Fitting a minibinder to a mixed surface on a phosphotransferase

A surface that sets greasy side chains beside charged ones asks two things of a binder: cover the hydrocarbon, and find partners for any polar groups cut off from water along the way. Such a site is the goal here, on phosphoenolpyruvate--glycerone phosphotransferase from Actinomycetes. The binder is a helical protein of 74 residues.

Target sequence: MIGIVVVSHSLELARATAALGRGLVPGLDVRVEIAAGMPGGELGTDATEVAAAIGRADDGDGVLVLTDLGSGVMSAETALDLVNPAVRGRVRVSCAPLVEGFVSAYAAAGIGRTLNTVAEEAERALEFKDTQMVR

Starting binder: SRIEKELKERLDKLISILKEAAEKGESAAGVLPSAYQLLKELKEYGYPDFFEEMMSALKENDPDMYDVLKKQFQ

Computed backbone of the complex, before any changes:
Amino acid sequence: MIGIVVVSHSLELARATAALGRGLVPGLDVRVEIAAGMPGGELGTDATEVAAAIGRADDGDGVLVLTDLGSGVMSAETALDLVNPAVRGRVRVSCAPLVEGFVSAYAAAGIGRTLNTVAEEAERALEFKDTQMVR
Amino acid sequence: SRIEKELKERLDKLISILKEAAEKGESAAGVLPSAYQLLKELKEYGYPDFFEEMMSALKENDPDMYDVLKKQFQ
Repeated sequence: MIGIVVVSHSLELARATAALGRGLVPGLDVRVEIAAGMPGGELGTDATEVAAAIGRADDGDGVLVLTDLGSGVMSAETALDLVNPAVRGRVRVSCAPLVEGFVSAYAAAGIGRTLNTVAEEAERALEFKDTQMVR
Repeated sequence: SRIEKELKERLDKLISILKEAAEKGESAAGVLPSAYQLLKELKEYGYPDFFEEMMSALKENDPDMYDVLKKQFQ
């Protein structure tokens, strides 16, 4: 099963995002790990914490990393240099929007999609949201 | 009723999305939260024909999503 890492400058935002997946569709049991915020509740990201979260999220099937902002992408890409090379080969860092992308990724992972499909659905989450609008 | 009309409109929309994705060989896993919520409301408000229509469309067009949702409503 694809694991998901939520990278955010805010621990509260990451926790709320993760909780949204579990609340919207109970019982999927998708592994979600968080790398967010700094000690004392300060805003920020830490590449070492991202690498640790990737290690916890990986079960051999792959890991999708989602971030809140472009600086979170930089921390996630730096984290790829810190993980075991075998694990790195099955990690995808995505520029998907955090909330919409997470919900799509959580659902896709939960129904057994591959890493590439999970990432693609996350990256297309706004297109999907638009198609559900009643016109 | 207004509720029945709203539920039917949501049902038809989700089935259309599932069928289109299946025809293109694409994943539409993003509908899963909406499908779950609709099935829950169809059961709660007592629309078993709509419920079975949704479950049949899932089974035909996305067996993986069908299997997950079936377990939620056992």

All structures and binding effects here are computed, not measured, and may be mistaken. Each step mutates the best design so far, called the reference, and is compared with it.

Step 1 combines D64M and V68D in the binder's fourth helix. D64 forms a salt bridge with target R113, and V68 rests against target L28 and I111. With this pair, the binder is predicted to bind far less avidly. Both new side chains only graze the target, and binder M65 loses its contact with I111. A charge placed against hydrocarbon could be costly, as could the missing salt bridge, but this step cannot separate them. The reference stands.

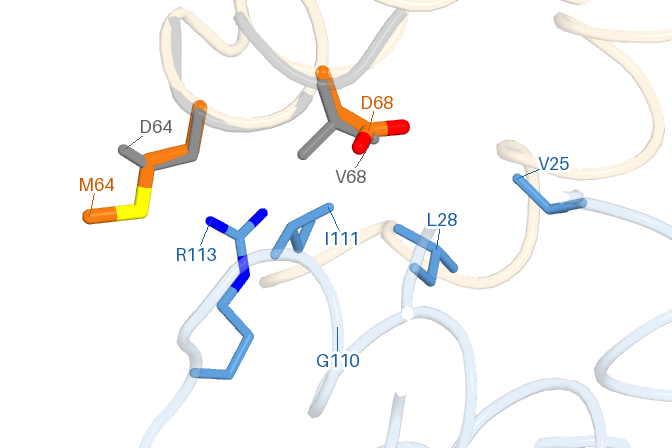
V68D and D64M near target L28, I111 and R113, with old side chains in gray, new ones in orange and target residues in blue. Throughout, dashed lines are the polar contacts of just the one model drawn; a bond that most other predictions lack is treated as absent in the text.

Step 2 tries V68F alone, replacing the valine that touches target L28 and I111. It appears beneficial to predicted binding and becomes the reference. The ring keeps those partners and reaches target V25 and G27 as well. Covering more of this nonpolar patch probably outweighs the loss of the binder's M65 contact and of its Q72 hydrogen bond to the backbone of target P26.

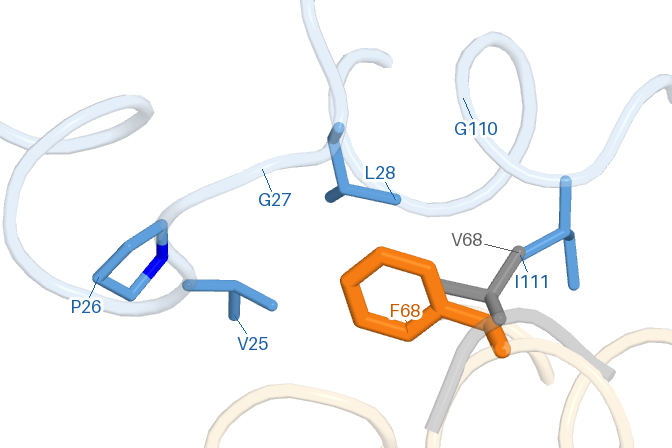
V68F beside target V25, G27, L28 and I111.

Step 3 is S27A, in the loop before the binder's second helix, where the serine hydrogen-bonds to target R113 and E121. The variant is modelled as an affinity-reducing change and is dropped. Alanine still touches E121, and its backbone finds a hydrogen bond to target R124, but a methyl group cannot stand in for a hydroxyl that serves charged neighbors.

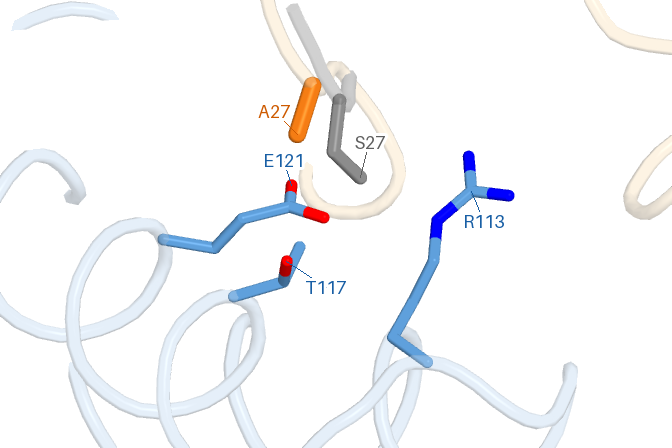
S27A with target R113, T117 and E121.

Step 4 pairs E9K with D64N. Binder E9, in the first helix, has no lasting contact with the target, while D64 touches target I111 and pairs with R113. The prediction places the variant about level with the reference, which stays. K9 is also out of contact, and N64 only brushes its neighbors. This hints that the salt bridge is worth little, perhaps because water competes for both charges.

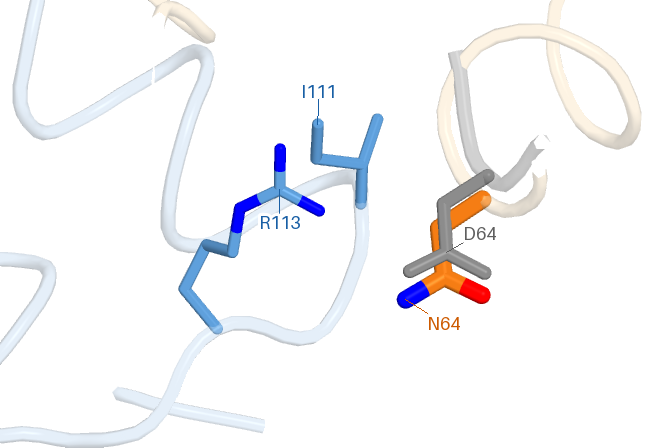
D64N next to target I111 and R113.

Step 5 is L32R, in the binder's second helix. The leucine nestles among target V25, L28 and A107. Arginine renders the binder far less sticky in the prediction and is discarded. The variant has no reliable modelled position on the target, so its contacts cannot be read. A long, charged side chain is presumably a poor occupant for this nonpolar spot.

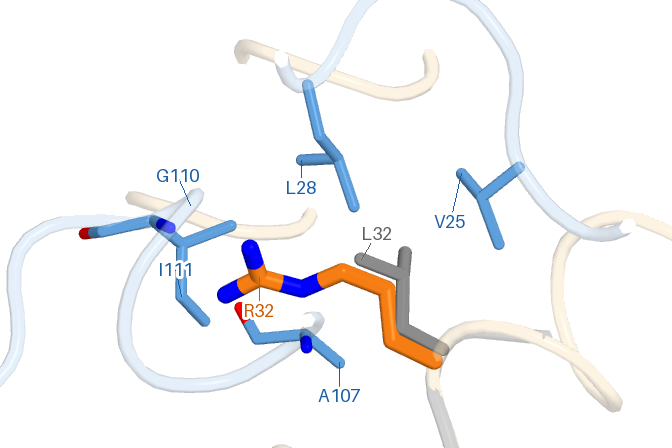
L32R laid onto the earlier design's pose, among target V25, L28, A107 and I111.

Step 6 brings Q37H and D62E. Binder Q37, in the second helix, makes no persistent target contact, and loop residue D62 forms a salt bridge with target R113. With both mutations, the binder is expected to bind much as before, so neither is kept. E62 preserves the bridge and H37 gains a hydrogen bond to the backbone of target L24. Meanwhile binder L32 trades target L28 and A107 for I111, so gains and losses may cancel.

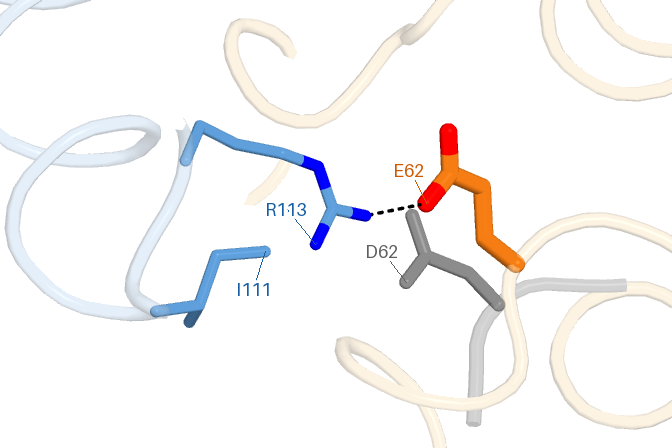
D62E near target I111 and R113.

Step 7 is I17Y, in the binder's first helix, where isoleucine lies against target T131 and Q132. It appears inconsequential for predicted binding, and the reference is unchanged. Tyrosine settles against target E127 and F128 instead. The larger side chain seems to exchange one set of contacts for another of similar value.

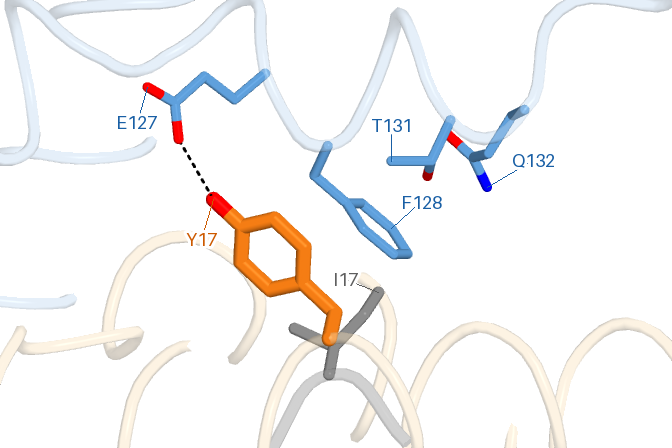
I17Y with target E127, F128, T131 and Q132.

Step 8 is G30S, near the start of the binder's second helix. The glycine hydrogen-bonds to target E121 through its backbone. The variant is computed to be an affinity-enhancing change and becomes the reference. Serine keeps the backbone bond, adds side-chain hydrogen bonds to target S104 and E121, and touches F128. Binder M65 also regains target I111. A small hydroxyl likely suits this spot because it fills spare room while satisfying the polar groups around it.

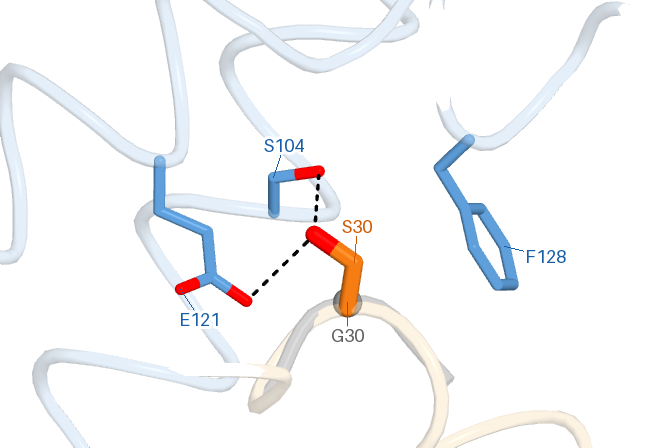
G30S among target S104, E121 and F128.

Step 9 is L32F, at the binder leucine that meets target V25, L28 and A107. The prediction places it far below the reference, and leucine stays. The ring touches V25, L28 and I111 but not A107. Elsewhere, binder V31 loses target F128, M65 loses I111 and F68 loses V25. Being nonpolar is evidently not enough, and the extra bulk may pry neighboring side chains off the surface.

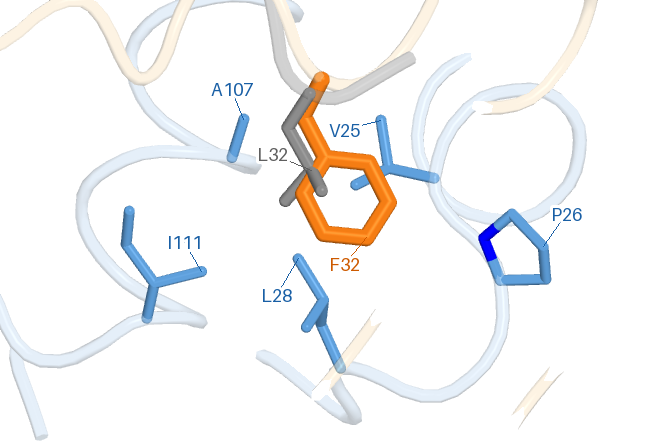
L32F near target V25, L28, A107 and I111.

Step 10 is D64S, replacing the binder aspartate paired with target R113. It leaves the modelled binder about as sticky as before and is not adopted. Serine makes only glancing contact with target I111 and R113. With no second mutation involved, this is cleaner evidence that the bridge is dispensable. It also makes V68D the likelier culprit in step 1, although methionine at 64 is never tested alone.

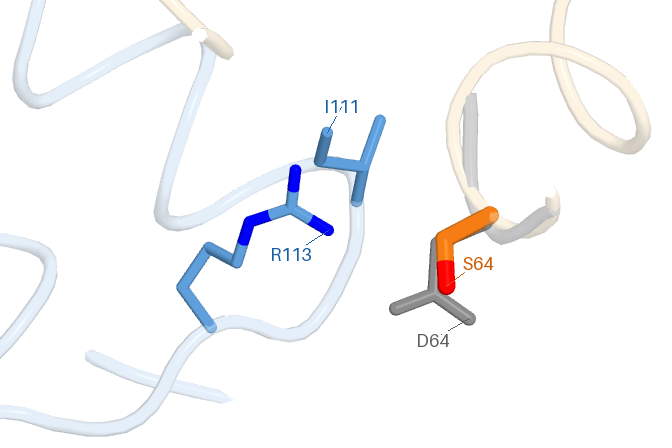
D64S beside target I111 and R113.

Step 11 combines S34N and E53R. In the reference, binder S34 in the second helix just skims target F128, and E53 in the third helix has no regular contact. With these mutations, the predicted binder may well bind more avidly, and both are carried forward. N34 hydrogen-bonds to target Q132, a partner the serine had in the starting design, while R53 stays out of contact. The longer amide may reach Q132 more easily, but the charge reversal could also matter, so neither can claim the gain alone.

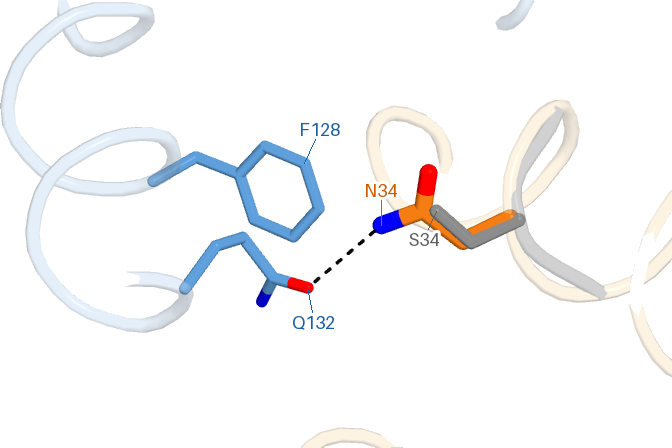
S34N with target F128 and Q132.

Step 12 is M65V, in the binder's fourth helix, where methionine leans on target I111. It appears detrimental to predicted binding and is set aside. The shorter, branched valine hardly reaches I111. Farther off, the binder loses the K13 hydrogen bond to target T131, the E26 salt bridge to R124 and the A28 backbone bond to E121, despite new contacts for K13 and P33. Methionine's reach may help seat the whole binder.

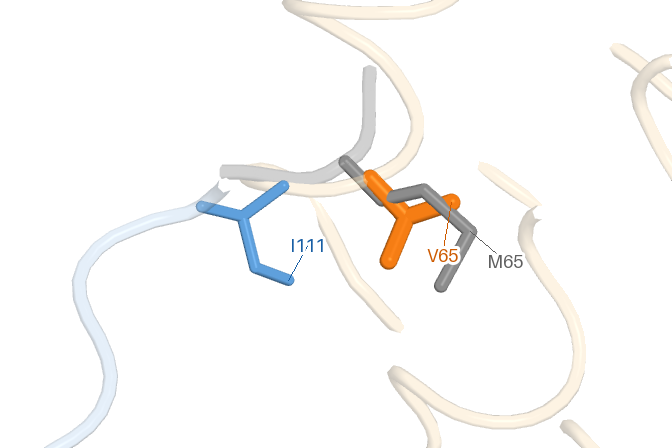
M65V facing target I111.

Step 13 pairs P33F with Y36S in the binder's second helix. P33 sits against target V25, and Y36 against target P26. The variant is predicted to be a strongly affinity-reducing change, so the reference holds. F33 contacts target L24 instead, and S36 loses steady touch with the target. Both mutations give up a contact with the same target loop, and either or both could be responsible.

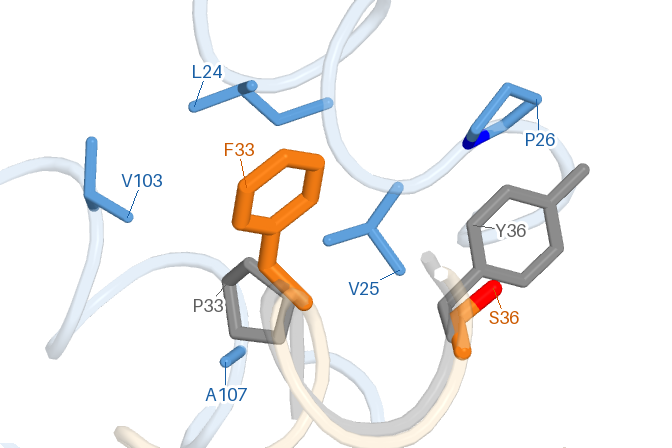
P33F and Y36S near target L24, V25 and P26.

Step 14 combines P33M and F68L. Binder P33 touches target V25, while F68 spans target V25, G27, L28 and I111. The prediction places this variant far below the reference, and it is dropped. M33 shifts to target L24, and L68 retains only V25 and L28. Binder L32 and M65 lose contacts too, though A29, Y36 and Q72 gain some. Reduced coverage at 68 would fit step 2, but the missing proline is an equally possible cause.

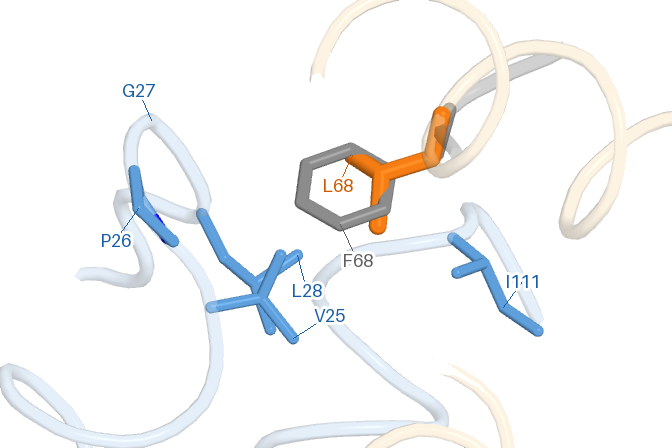
F68L beside target V25, G27, L28 and I111.

Step 15 is L32N, again at the binder leucine among target V25, L28 and A107. It renders the modelled binder far less sticky and is rejected. Asparagine makes only faint contact, the binder shifts on the target, and binder A28 and M65 lose their holds on target E121 and I111. Asparagine is close to leucine in shape but polar. Taken with arginine and phenylalanine, it suggests this position needs both the right size and a hydrocarbon surface.

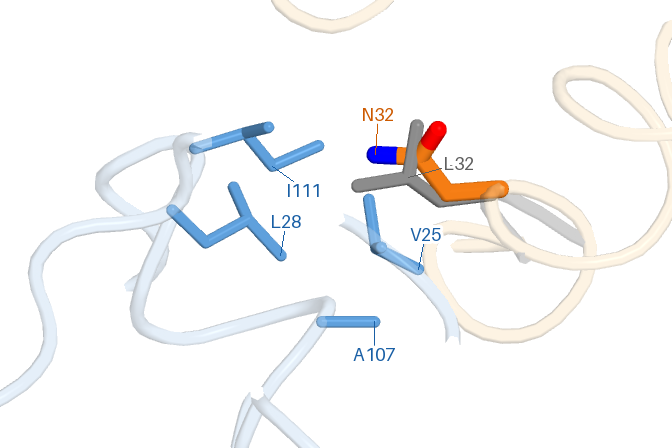
L32N among target V25, L28, A107 and I111.

Step 16 is E26D, shortening the binder loop glutamate that pairs with target R124. With it, the binder is expected to bind about as before, and the reference remains. Aspartate scarcely reaches R124, and binder A28 loses its backbone bond to target E121. These contacts seem to contribute little, which also suggests that their loss is not the main problem in step 12.

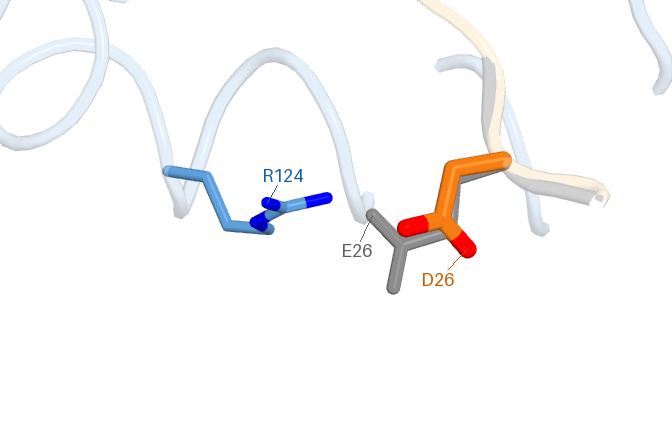
E26D next to target R124.

The best design carries V68F, G30S, S34N and E53R. It is predicted to bind far better than the starting binder, with a confidently modelled interface.

Final binder: SRIEKELKERLDKLISILKEAAEKGESAASVLPNAYQLLKELKEYGYPDFFERMMSALKENDPDMYDFLKKQFQ

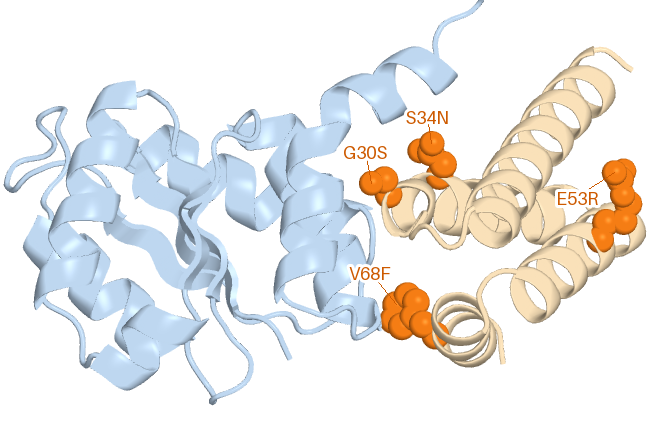
The whole final complex, with the target in pale blue, the binder in pale orange and the side chains that differ from the start as orange spheres.

The predictions favor close, nonpolar coverage of the target patch formed by V25, L28, A107 and I111. On the binder, that means leucine at 32, a broad ring such as phenylalanine at 68, and a long, flexible methionine at 65. They disfavor charged, polar or bulkier replacements at 32, a shorter side chain at 65, and probably a charge at 68. Binder P33 and Y36 are best left against the target's V25 and P26, though the evidence comes only from paired mutations.

On the polar side, the predictions favor small hydroxyls around target E121, with binder S27 also reaching R113 and S30 also reaching S104. Binder N34, facing target Q132, is favored in company with R53. The salt bridges from binder positions 26 and 64 look optional, and extra bulk at 17 brings no predicted gain. This target appears to reward well-fitted hydrocarbon and closely placed hydrogen bonds more than those charge pairs.